The target is DNA polymerase III subunit chi, from bacteria: MPRVEFIRLKKPEKAKHLCELAEEYFNAGKRVLVTVLDDNQGVTLDGFMWTWKKGAFIPHAWCNGAVDCLDDPVAITTEEQNPNGAQVLIMGKPCSPGFVRQFEHAIDFAELYDDDLANASRQRFAQFREAGLDPGMRQ

The starting binder is a nanobody, numbered sequentially along its chain: QLQLVESGGGLVQAGGSMRLSCAASGSLDNGLDGWHRQAPGKQRELVAAISDETIYYDDSVKGRFTISRDNTKNTVYLQMNSLKVEDTAVYYCARSDWDADFKIYWGQGTQVTVSS

Structure prediction before any mutation:
């Protein structure tokens, strides 16, 4: 049963948090999958992950169907597939409970800076709870 | 809407040099600027990127290409030295906002052709 956590975002800085989390779990020796909504987000996050912090190094791949991601410790994808055998799921885009169940640790966000997004995150939290995933909030 | 205009492309002999420029119509706070390229029949790939924090180069261009930007002119440059035939592609500048919903703005592209 995965550990499911939601992180409160008080500002629209999700891309930065995705990079911080990917670094955290990569440095902990975990393989990481980051989901994004579409190809624009994938291209953007790929560039951010190379340049987001001086001295940081997150070896990663943008998995757009043309690149084999099997050996990449951090993979970015638009699909509910686990191409690099990741143990940790970071949901830049929402994922189904069935997919979330496949991971040791799954991280979603509560976007508190926008009322509609905050409401959507509460609905996802309830959906995960109803699916028996027992989601919690990260401090 | 942010607009990006590339200039400086063209035909160059292998071993030669070329400088690309990308003028932006405005600025995005916490912006990431990059150069991408797309060779015929291939997917667009990131060549170089620059942020307030650091610079990235793809291994295929490291040591030969230099990205820089002039924030007072809102212009990003790509200096390309020791050009190879394999560098032939359409080059696109791109700008992204760290604080937005991953919006990315593309230029129209400029052709770089390296002849042997």
């Amino acid at each position: 049963m995965p550990r499911v956590e939601f992180i409160r975002l008080k500002k629209p800085e999700k891309a930065k948090h995705l990079c911080e989390l990917a670094e955290e779990y990569f440095n902990a020796g975990k393989r990481v999958l980051v989901t994004v909504l579409d190809d624009n987000q994938g291209v953007t996050l790929d560039g951010f992950m190379w340049t987001w912090k001086k001295g940081a190094f997150i070896p990663h791949a943008w998995c757009n169907g043309a690149v084999d991601c099997l050996d990449d410790p951090v993979a970015i994808t638009t699909e509910e597939q686990n191409p690099n055998g990741a143990q940790v799921l970071i949901m830049g885009k929402p994922c189904s409970p069935g997919f979330v169940r496949q991971f040791e640790h799954a991280i979603d966000f509560a976007e508190l800076y926008d009322d509609d997004l905050a409401n959507a995150s509460r609905q996802r939290f309830a959906q995960f709870r109803e699916a028996g995933l027992d989601p919690g909030m990260r401090q | 809407q942010l607009q990006l205009v590339e200039s400086g492309g063209g035909l160059v002999q292998a071993g030669g040099s070329m400088r690309l420029s990308c003028a932006a119509s405005g600025s995005l706070d916490n912006g990431l600027d990059g150069w991408h390229r797309q060779a015929p029949g291939k997917q667009r790939e990131l060549v170089a990127a620059i942020s307030d924090e650091t610079i990235y180069y793809d291994d295929s261009v490291k040591g030969r290409f230099t990205i820089s930007r002039d924030n007072t002119k809102n212009t990003v440059y790509l200096q390309m030295n020791s050009l190879k035939v394999e560098d032939t592609a359409v080059y696109y500048c791109a700008r992204s906002d760290w604080d937005a919903d991953f919006k990315i703005y593309w230029g129209q592209g400029t052709q770089v052709t390296v002849s042997s």

All structures and binding outcomes here are computed predictions, not measurements.

Binder T54, in CDR2, rests against target T51. If T54N went into the binder, would the modelled complex be more or less stable? More stable, so the mutation is carried forward. N54 still leans on target T51, and the contacts alone do not explain the gain.

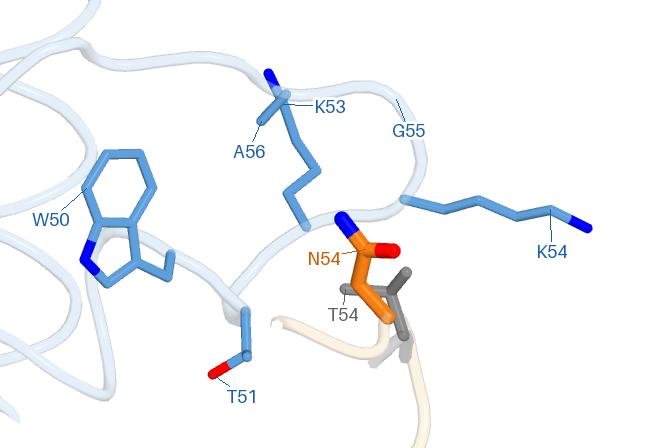
T54N near target W50, T51, K53 and K54, with the old side chain gray, the new one orange and target residues blue. Here and below, any dashes link polar atoms that lie close in one sampled model; the text goes by what most predictions agree on, which may be fewer bonds.

In CDR3, binder D101 only grazes target P12, K14, Q41 and Y113. Is predicted binding enhanced by D101N? No, it is essentially unaltered, and D101 stays. N101 has no lasting contact with the target, while binder Q43 gains one with target A66. The negative charge at this peripheral position seems dispensable.

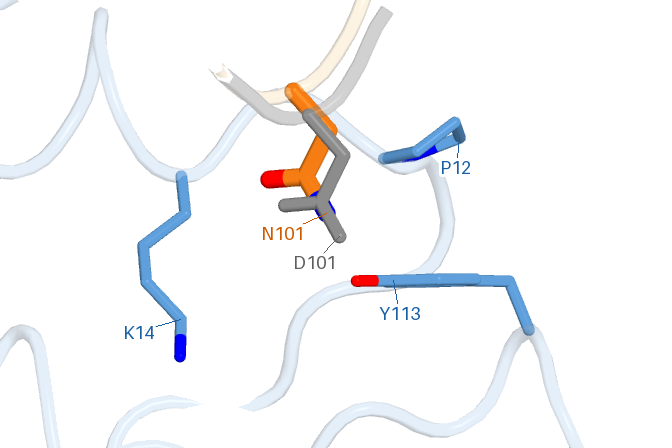
D101N, with target P12, K14 and Y113.

D101F puts an aromatic ring in place of that same lightly engaged aspartate. Is complex formation predicted to be favoured or disfavoured? Disfavoured, and the mutant is dropped. F101 merely brushes target Q41, though binder D99 now meets target P12. The ring probably finds nowhere to bury itself, making a small polar residue the better fit.

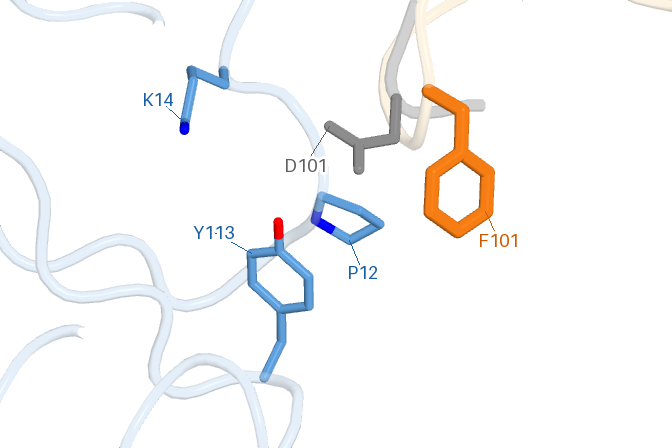
D101F, with target P12, K14 and Y113.

Binder Y56, in CDR2, lies against target W50. Is Y56K predicted to undermine what the best design so far does well? Yes, severely. The mutant cannot be placed reliably on the target. A flexible, charged lysine is probably a poor substitute for a flat ring against tryptophan.

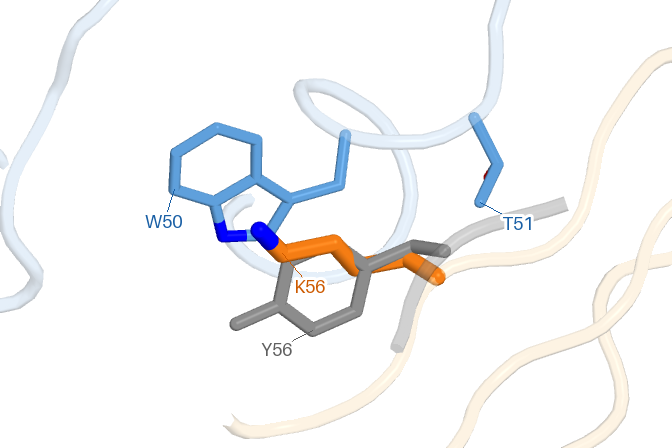
Y56K, with target W50 and T51.

Y56V offers target W50 a small hydrophobic side chain instead of the tyrosine. Would the modelled complex be more or less stable? Far less stable, with no dependable bound arrangement. Hydrophobic character alone appears insufficient, perhaps because valine lacks the ring's reach and breadth.

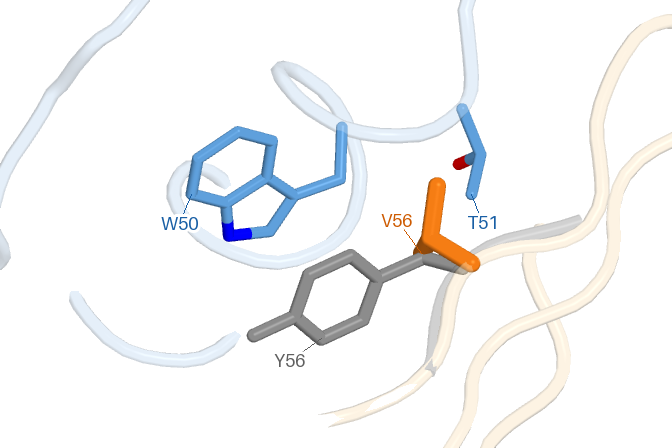
Y56V laid onto the earlier design's pose, with target W50 and T51.

Y56D replaces the ring beside target W50 with a short acid. Is predicted binding enhanced? No, it is greatly diminished, and how the mutant would sit is uncertain. With basic, aliphatic and acidic replacements all faring badly, the likeliest common cause is the loss of aromatic packing. Y56 stays.

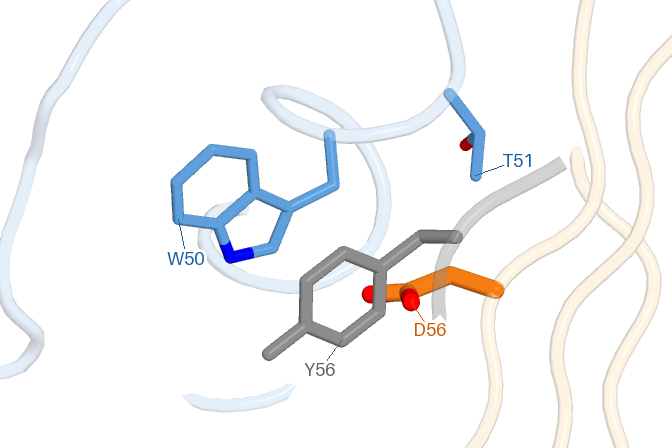
Y56D, with target W50 and T51.

Binder A49, in CDR2, makes only glancing contact with target T51. Does A49F favour or disfavour complex formation in the model? It strongly disfavours it, leaving no trustworthy binding geometry, so alanine is retained. A light contact need not mean spare room: phenylalanine may crowd the target helix or neighbouring binder residues.

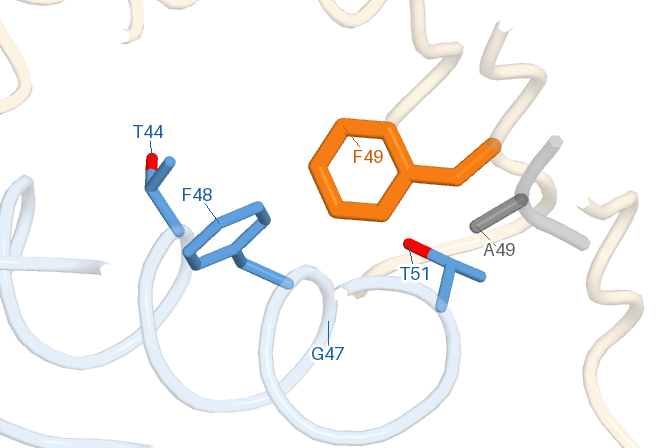
A49F, with target T44, G47, F48 and T51.

Binder E53, also in CDR2, sits against target W52 and K53. Is E53G, which removes the side chain, expected to undermine the best design so far? No, it builds on it, and joins T54N.

G53 has no persistent target contact, but its surroundings shift. Binder N54 now hydrogen-bonds to the backbone of target T51 and rests against target K54, while binder S96 meets target T44. In exchange, target T51 loses its contact with binder L32 and its backbone hydrogen bond with binder S51. Glycine's flexibility may let the loop settle where N54 can do more.

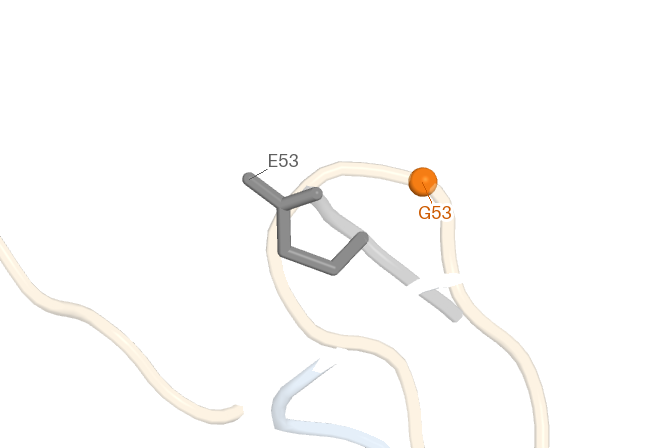
E53G, with the old binder laid onto the new pose and no target residue near enough to be drawn.

In CDR1, binder L32 nestles against target G47 and F48. With the larger side chain of L32F, would the modelled complex be more or less stable? Much less stable. F32 keeps both contacts and also reaches target T44, so lost contacts are not the explanation. The rigid ring may fit awkwardly against this helix.

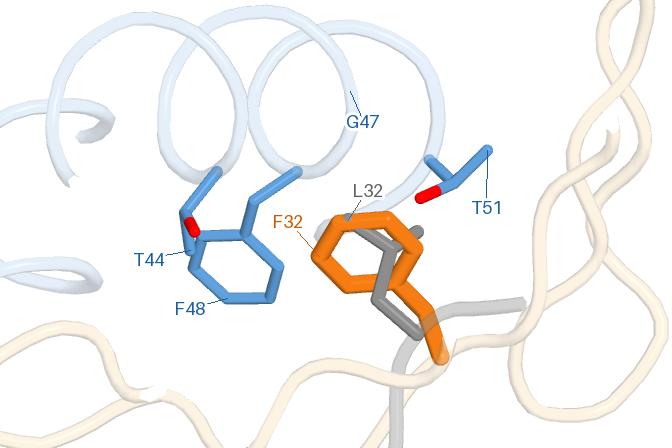
L32F, with target T44, G47, F48 and T51.

L32N presents target G47 and F48 with a polar side chain of roughly leucine's shape. Is predicted binding enhanced? No, diminished. N32 still touches target F48 and hydrogen-bonds to target T51, but loses target G47. Binder N54 also gains a hydrogen bond to the backbone of target K53. These bonds apparently do not repay the loss of leucine's nonpolar fit.

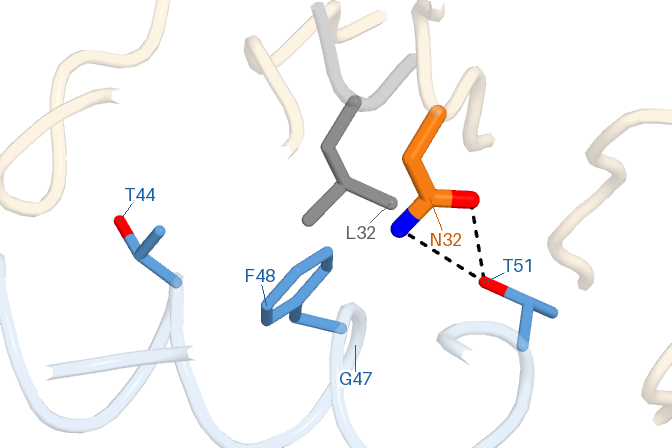
L32N, with target T44, G47, F48 and T51.

L32R brings a long, positive side chain to the leucine's place beside target G47 and F48. Is complex formation predicted to be favoured or disfavoured? Heavily disfavoured, with no reliable placement on the target. Both bulk and charge probably count against arginine on this nonpolar patch, and L32 is kept.

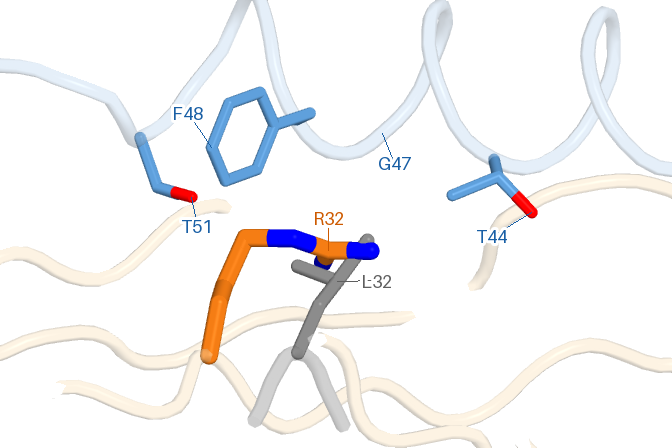
L32R, with target T44, G47, F48 and T51.

Binder S96, in CDR3, is tucked against target T44. Does S96Y undermine the predicted binding of the best design so far? Yes, badly, so serine remains. The model settles on no convincing complex, plausibly because tyrosine needs far more space than serine occupies.

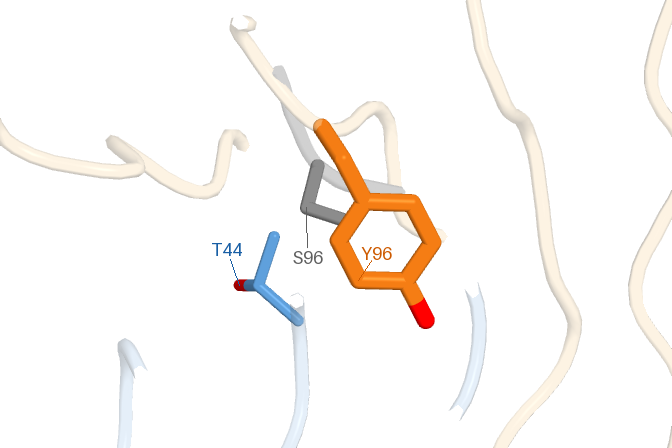
S96Y, with target T44.

Further along CDR3, binder I104 contacts target N40 and V43. If I104H went in, would the computed complex be more or less stable? Less stable, and isoleucine is kept. H104 retains target N40 and hydrogen-bonds to target T44, but gives up target V43. The backbone of binder F102 also loses its hydrogen bond to target T44. Histidine thus seems to trade one bond for another while sacrificing hydrophobic contact.

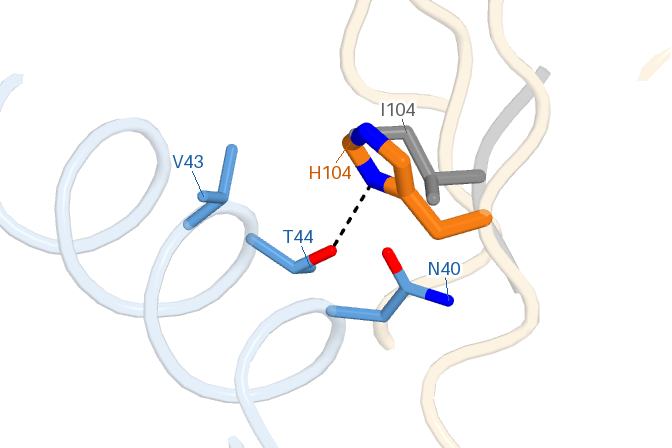
I104H, with target N40, V43 and T44.

Binder W98, in CDR3, presses against target F48 in the best design so far. Is predicted binding enhanced by W98Y? Yes, greatly, and the mutation is carried forward. Y98 has the same partner, so its contacts offer no clear reason for so large a gain. Perhaps the smaller ring preserves aromatic packing while letting the loop sit more comfortably.

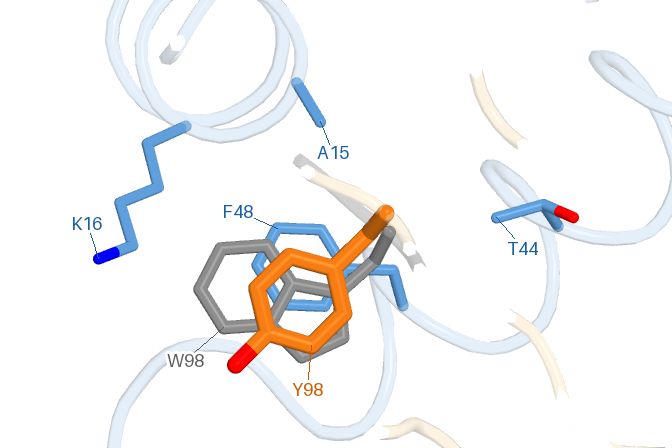
W98Y, with target A15, K16, T44 and F48.

Binder S96 now hydrogen-bonds to target T44 as well as resting against it. Is complex formation expected to be favoured or disfavoured by S96E? Strongly disfavoured, with no well-defined bound position, so the mutant is set aside. Like tyrosine, glutamate is probably too large here, and burying its charge could add to the cost.

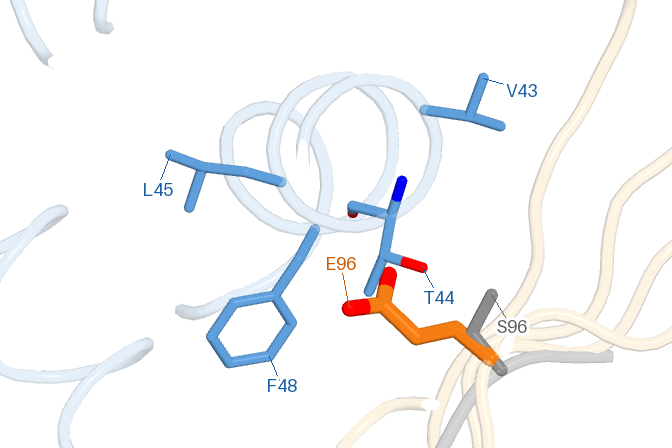
S96E laid onto the earlier design's pose, with target V43, T44, L45 and F48.

The best design overall is E53G+T54N+W98Y, which has a confidently modelled interface and is predicted to bind far better than the start: QLQLVESGGGLVQAGGSMRLSCAASGSLDNGLDGWHRQAPGKQRELVAAISDGNIYYDDSVKGRFTISRDNTKNTVYLQMNSLKVEDTAVYYCARSDYDADFKIYWGQGTQVTVSS

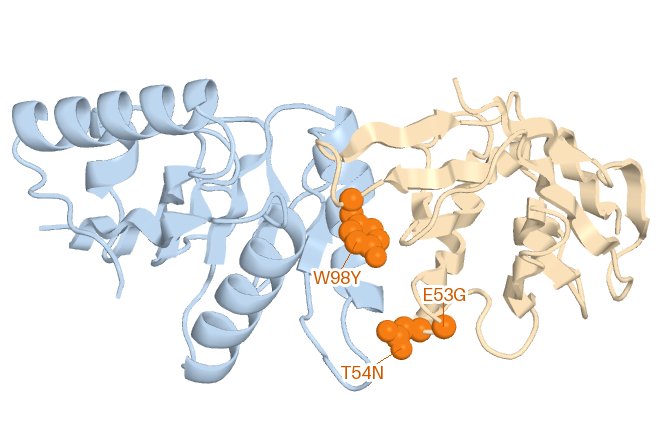
The whole final complex, with the target pale blue, the binder pale orange and the side chains that differ from the start as orange spheres.

The predictions favour a binder that fits closely along the target's helical stretch from N40 to W52. Aromatic residues meet aromatic partners: binder Y56 lies on target W50, and binder position 98 on target F48, where tyrosine is preferred to tryptophan. Binder L32 supplies a medium-sized aliphatic side chain to target T44, G47 and F48, as binder I104 does to target N40 and V43.

Binder F102 spans target A15, L18, Q41, T44 and L45. From the binder's framework, W106 meets target V43, and Q43 hydrogen-bonds to target N64. No mutant tests these positions, so their preferences remain open.

In the binder's CDR2, the predictions favour glycine at 53 beside an asparagine at 54 that can bond to the target backbone. They also favour keeping binder A49 and S96 small, and position 101 small and polar. They weigh against removing the ring at 56, adding bulk at 32, 49 or 96, and exchanging hydrophobic packing at 32 or 104 for hydrogen bonds.